The target is a rhodanese-like domain-containing protein from Burkholderiales, possibly one domain of a longer chain, and the starting design is a nanobody.

Target: MTRISAKEAQQLQAQGAVVVDTRTEKEFKAKRIRGAVLAAYMEKSLKDVAFNAAQDDFQAFDKVSLDKTKPVIFACNGAECWKSYKAAKVAAAKGFKSVYWLRGGLPEWDAGGLPTEGG

Starting design: QVQLVETGGGLVQAGGSLRLSCAASGSTYSIYAMGWFRQAPGKEREFVATILWDDGGTYYADSVKGRFTISRDNGKNMVYLQMHSLKPEDTAIYYCAAYVRLSSYDYSGKIYWGQGTQVTVSS

Here is the predicted structure of the unmutated complex.
């Protein structure tokens, strides 16, 4: 997986990449990256690069039914939110070919003046 | 809980330069970005530039790219907007903004605003 900025995420989205919001449904409805799809990552595993994905529930991602050959971008609430990192690792293990991690999440996107939805 | 004070506005001829400053005080530990917006007469407030606190990444509106530079000091509570090649269209009240995270788990976040400083660019 590749770490990207919000500016790079916008460019990829314009070329067909899908932004996956890994936060809760409540957070998604209140404010989100424009065009993002929700796949809530239910985190129980430790905040560690060697996390045990089997402890977590990411079935929501399977229900989005994305094409594994197309780019996918995972986002959360910024650097302290592990959900987007863990989601990106899980997607790569599932055979997604181009996996991106927007580490700054919605906060970076919003502060960068990029378009949001919700409310 | 965050107070923002802008300085550096004024009257300048087209092609000229100005440097805006903004000082943040109060409960500043949760600031994750600071930036500038502007509002011209009869228009909505529009994004100008921001700088991220963690890595210093910068974002600019297309209308100011190459002419304006946002920066911060090492203390992380001051931001500057260096404006060059000013145009009459840059005439506006410039507002400092601070993006504050309410908690590590809640991005309901709040934007704090300064009172604004007038920039007037004469032709």
């Amino acid at each position: 997986m590749t770490r990207i900025s919000a500016k790079e995420a916008q460019q990829l989205q314009a070329q067909g990449a899908v932004v996956v919001d890994t936060r809760t449904e409540k957070e998604f409805k209140a404010k989100r990256i424009r065009g993002a799809v929700l796949a809530a990552y239910m985190e129980k595993s430790l905040k560690d690069v060697a996390f045990n994905a089997a402890q977590d529930d990411f079935q929501a991602f399977d229900k989005v039914s994305l094409d594994k050959t197309k780019p996918v971008i995972f986002a959360c609430n910024g650097a302290e939110c592990w959900k987007s990192y863990k989601a990106a690792k899980v997607a790569a293990a599932k055979g997604f070919k181009s996996v991106y991690w927007l580490r700054g999440g919605l906060p970076e996107w919003d502060a960068g003046g990029l378009p949001t939805e919700g409310g | 809980q965050v107070q923002l004070v802008e300085t550096g506005g004024g009257l300048v001829q087209a092609g000229g330069s100005l440097r805006l400053s903004c000082a943040a005080s109060g409960s500043t530990y949760s600031i994750y970005a600071m930036g500038w917006f502007r509002q011209a007469p009869g228009k909505e407030r529009e994004f100008v530039a921001t700088i991220l606190w963690d890595d210093g990444g910068t974002y600019y509106a297309d209308s100011v790219k190459g002419r304006f530079t946002i920066s911060r000091d090492n203390g992380k509570n001051m931001v500057y907007l260096q404006m060059h090649s000013l145009k009459p269209e840059d005439t506006a009240i410039y507002y400092c903004a601070a993006y504050v995270r309410l908690s590590s788990y809640d991005y309901s976040g709040k934007i704090y605003w300064g009172q604004g400083t007038q920039v007037t660019v004469s032709s």

Every structure and binding outcome here is a computed prediction, with no affinity measurement behind it. Residues are numbered sequentially along each chain, not by an antibody scheme.

The nanobody sits mainly against the target helix spanning L106 to G112. Its CDR1 meets target P107, CDR2 covers E108 and A111 and reaches A6 and K7, and framework residue F47 rests on target G112 and G113. CDR3 runs from the helix to the target's loop residues N77, E80 and K47. Each variant makes one swap in the working design, the best nanobody so far.

## Y59T in CDR2

Binder Y59 lies against target A6, K7, E108 and G112 and hydrogen-bonds to E108. Does Y59T bring about stronger binding than that of the starting design?

No, predicted binding weakens sharply, and the variant has no reliable pose. Threonine keeps a hydroxyl but probably cannot span the surface that the ring covers. Y59 stays.

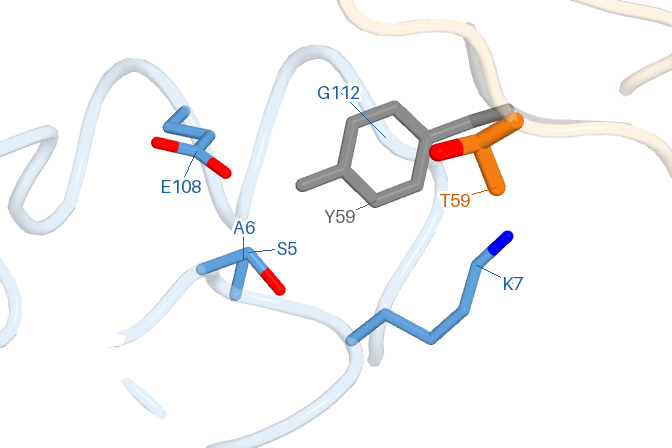
Y59T overlaid on the earlier pose near A6, K7, E108 and G112, with the old side chain gray, the new one orange and target residues blue. In every panel, a dashed line is a polar contact in that particular model; the text follows the consensus of the predictions, so the two can differ.

## W53T in CDR2

Binder W53 makes no consistent contact with the target. Is binding impaired by W53T?

Not at all; it is predicted to be enhanced. T53 makes no consistent contact either, so the interface does not explain the gain. W53T joins the working design.

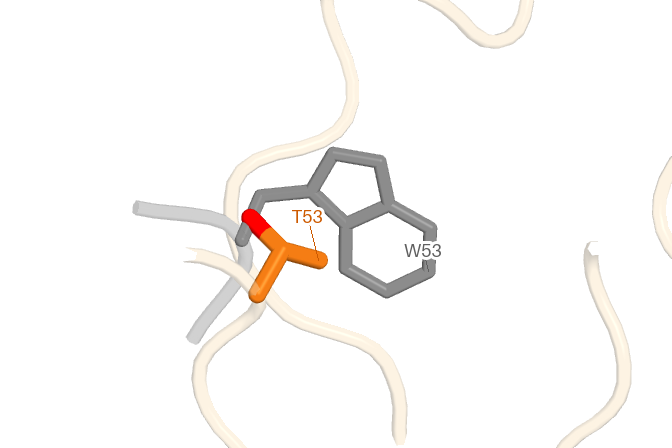
W53T, with no target residue close enough to draw.

## Y99R in CDR3

Binder Y99 rests on target A111. What verdict describes the predicted binding consequence of Y99R?

Improvement. R99 still touches A111, and it also lies against target D110 and forms a salt bridge with it. Pairing a positive side chain with this carboxylate likely supplies the gain. Y99R is carried forward.

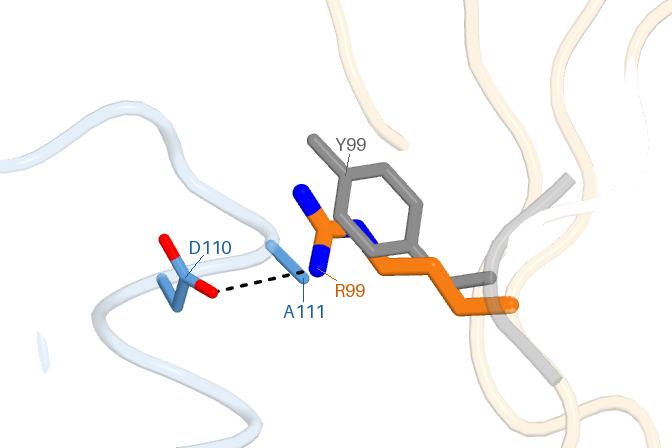
Y99R beside target D110 and A111.

## T58N in CDR2

Binder T58 hydrogen-bonds to target K7 through its own backbone. How does the T58N variant stack up against the working design?

Far behind it in predicted binding. N58 makes the same backbone bond, so the contacts leave the drop unexplained. The branched threonine may help hold the local backbone in shape, and it is retained.

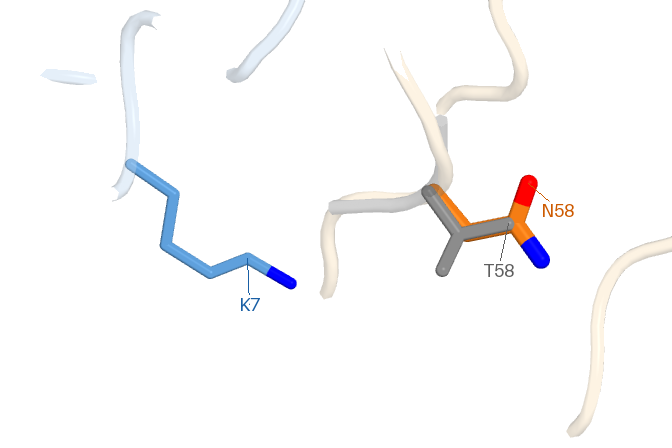
T58N beside target K7.

## L52N in CDR2

Binder L52 leans on target E108. Does L52N improve complementarity at the interface?

No, computed binding worsens greatly, and the nanobody cannot be placed with confidence. A polar group might seem to suit a glutamate, but leucine probably covers the nonpolar stem of E108, which asparagine would do poorly. L52 remains.

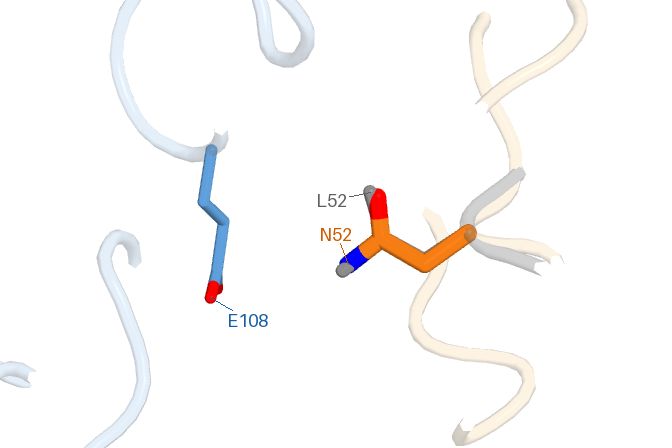
L52N superimposed on the earlier pose, next to target E108.

## Y32I in CDR1

Binder Y32 sits against target P107. Does Y32I give stronger binding than the working design has?

No, modelled binding is much weaker, with no dependable pose. Aromatic faces pair well with proline rings, and a branched aliphatic side chain is likely a poor substitute. The working design keeps Y32.

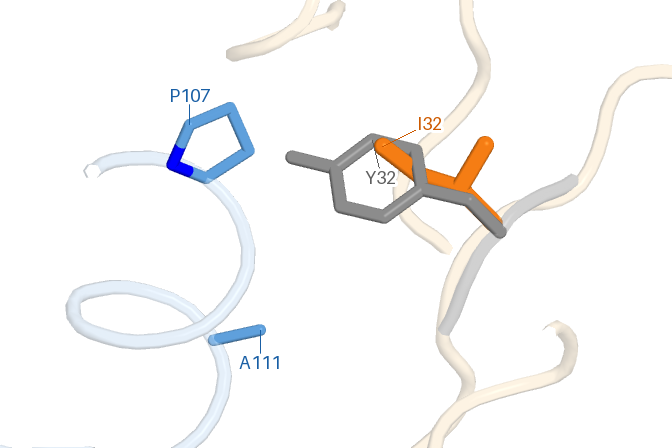
Y32I placed on the earlier pose, near target P107 and A111.

## Y107H in CDR3

In the working design, binder Y107 touches target N77 and P107. Is binding impaired by Y107H?

No, it is predicted to be roughly preserved. H107 loses P107 but keeps touching N77 and adds a hydrogen bond to it, so the smaller ring may trade one interaction for another. With no clear gain, Y107 stays.

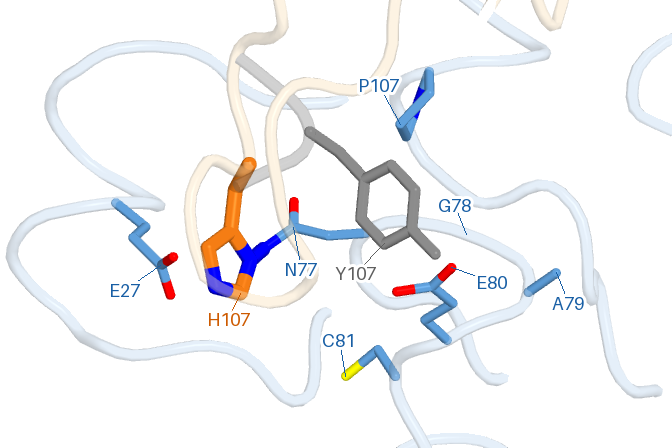
Y107H near target E27, N77, E80 and P107.

## D106E in CDR3

Binder D106 has no lasting contact with the target. What is the predicted effect of D106E on binding?

Improvement. E106 only grazes target E27 and N77, but contacts appear elsewhere. Binder Y32 and R99 hydrogen-bond to the backbone of target P107 and D110, respectively, and binder Y107 meets target L106. The longer side chain may let the loops settle more closely onto the helix. D106E enters the working design.

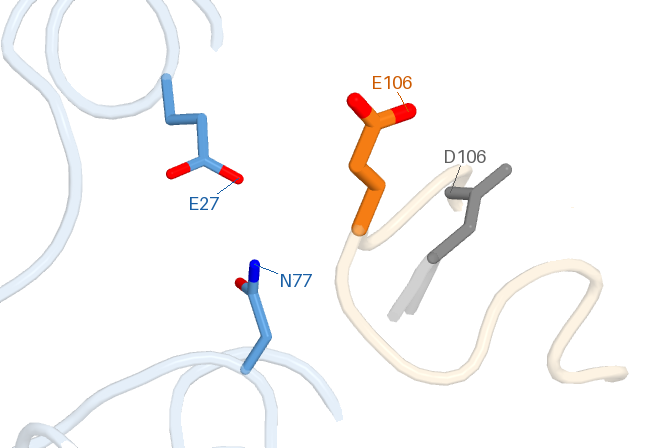
D106E near target E27 and N77.

## Y59W in CDR2

Binder Y59 now hydrogen-bonds to the backbone of target A6 and K7 as well as to E108, and nestles against all three and G112. How does Y59W compare with the working design?

Its predicted binding falls far behind, and no convincing pose emerges. Tryptophan is aromatic but bulkier and lacks the hydroxyl. Together with Y59T, this suggests a site that needs both tyrosine's shape and its polar tip, so Y59 is kept.

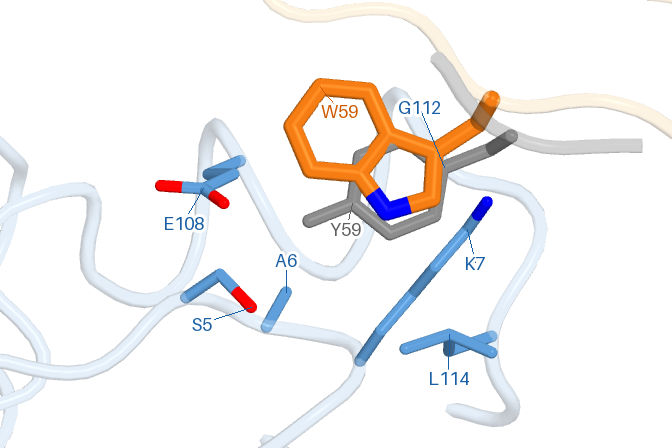
Y59W among target A6, K7, E108, G112 and L114.

## T50V in CDR2

Binder T50 touches target A111 and hydrogen-bonds to its backbone. Does T50V make the interface more complementary?

No, predicted binding becomes far worse and the pose uncertain. Valine is nearly the same shape as threonine, with a methyl replacing the hydroxyl, so the lost hydrogen bond is the likely cause. T50 stays.

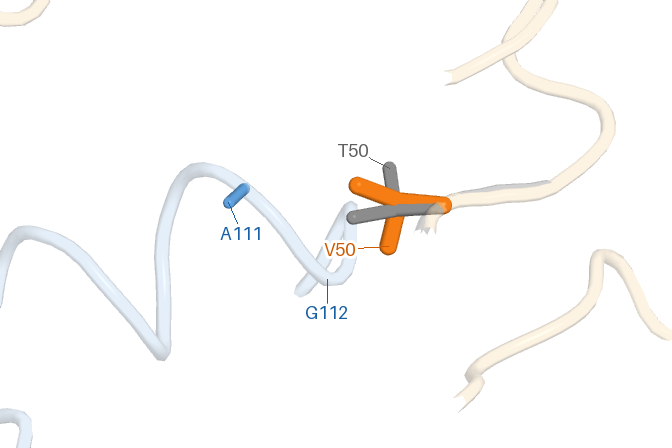
T50V overlaid on the earlier pose, beside target A111 and G112.

## Y32V in CDR1

Binder Y32 now both rests on target P107 and hydrogen-bonds to its backbone. Does Y32V strengthen binding?

No, computed binding weakens greatly. V32 has no steady hold on the target, binder Y59 loses its bond to the backbone of target K7, and binder R99 comes close to the similarly charged target K31. Losing the ring apparently disturbs the wider interface, so Y32 is retained.

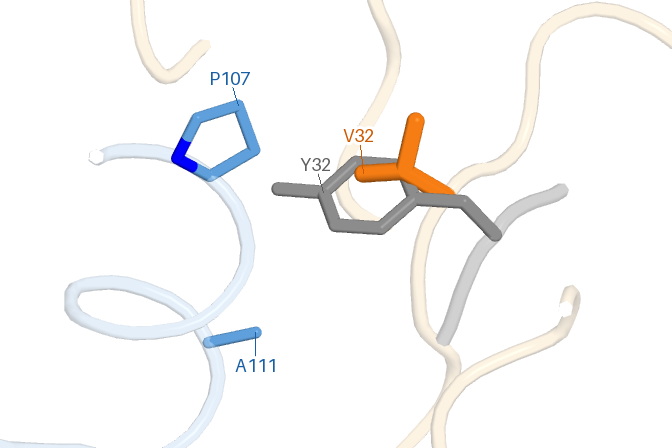
Y32V near target P107 and A111.

## Y59R in CDR2

Binder Y59 still bridges target A6, K7, E108 and G112. Is binding impaired by Y59R?

Yes, severely in the prediction, which yields no trustworthy pose. Arginine could in principle pair with E108, but it would also bring positive charge near K7. Like the other replacements, it probably cannot reproduce tyrosine's fit and hydrogen bonds. Y59 remains.

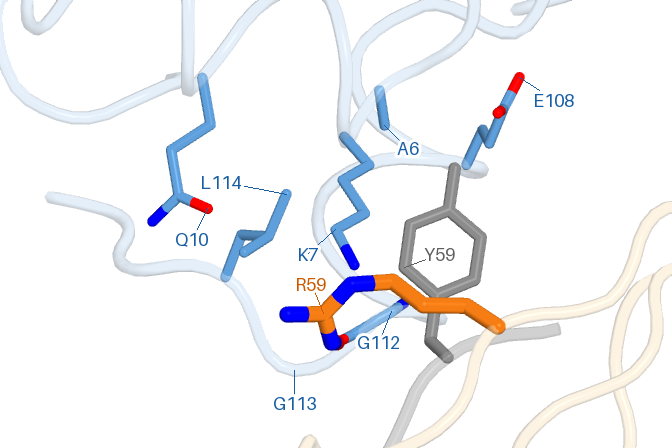
Y59R among target A6, K7, Q10, E108 and G112.

## Y107T in CDR3

Binder Y107 now lies against target N77, L106, P107 and D110 and hydrogen-bonds to D110. What verdict sums up predicted binding after Y107T?

Decline. T107 merely brushes target R23, E27, N77 and L106. Binder S104 picks up contact with target E80, but binder Y32 loses its bond to the backbone of target P107. Since histidine is tolerated, the position seems to need a ring's reach and surface. Y107 is kept.

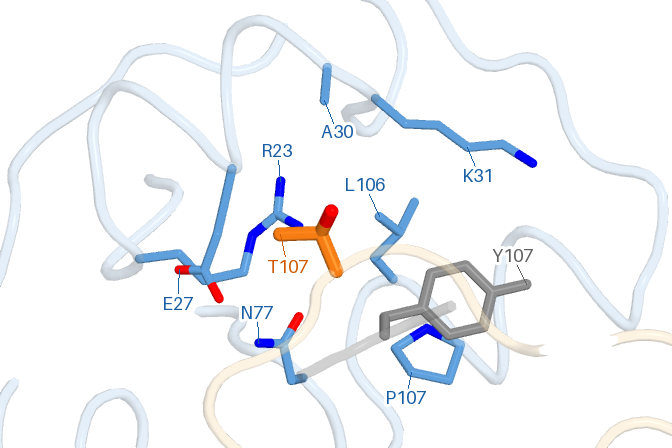
Y107T near target R23, E27, N77, L106 and P107.

## E106H in CDR3

Binder E106 makes only glancing contact with target E27 and N77. Where does the E106H variant stand against the working design?

Roughly level in modelled binding. H106 hydrogen-bonds to E27 without a net benefit. Negative charge thus seems unnecessary here, and what both residues offer over aspartate may be length. E106 stays.

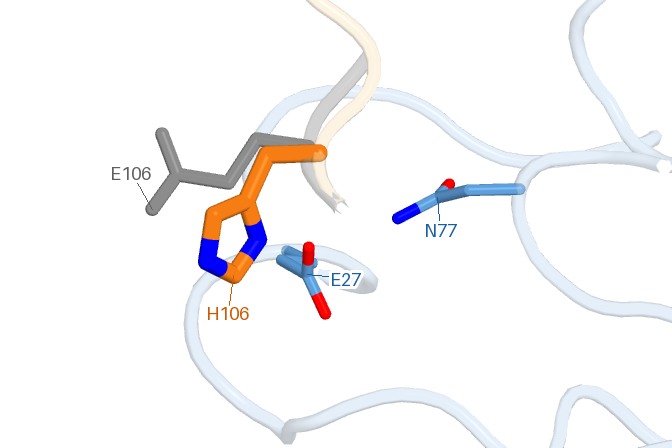
E106H beside target E27 and N77.

## Y32R in CDR1

Binder Y32 holds target P107 through close contact and a hydrogen bond to its backbone. Does Y32R improve the fit to the target?

No, predicted binding is much worse, and the complex has no well-defined pose. Arginine can donate hydrogen bonds but, like isoleucine and valine, lacks the aromatic ring that seems to suit this proline. Y32 remains.

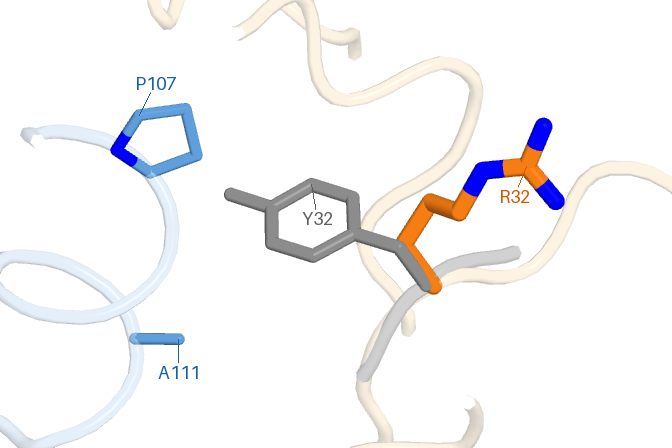
Y32R superimposed on the earlier pose, near target P107 and A111.

## What the target wants

The best design carries W53T, Y99R and D106E. It is predicted to bind far better than the starting design, with a confidently modelled interface.

Final design: QVQLVETGGGLVQAGGSLRLSCAASGSTYSIYAMGWFRQAPGKEREFVATILTDDGGTYYADSVKGRFTISRDNGKNMVYLQMHSLKPEDTAIYYCAARVRLSSYEYSGKIYWGQGTQVTVSS

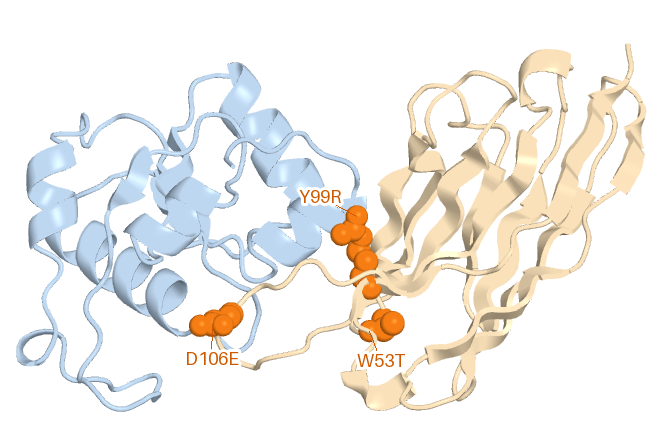
The final complex, with the target pale blue, the binder pale orange and side chains that differ from the start as orange spheres.

The predictions favor a binder that grips the target's L106 to G112 helix and the neighboring A6 and K7. On the binder, that means tyrosine at 32 against the proline, tyrosine at 59 bridging A6, K7 and E108, threonine's hydroxyl at 50 for the A111 backbone, and nonpolar leucine at 52 over E108. Arginine at 99 pairs with target D110, and a ring at 107, tyrosine or histidine, meets target N77.

At the margins, the predictions favor glutamate or histidine over aspartate at binder position 106, and threonine over tryptophan at 53 and over asparagine at 58, though direct contacts explain little of this. They argue against removing the rings at 32 and 107, replacing Y59 even with another aromatic, losing the hydroxyl at 50, or putting a small polar side chain at 52.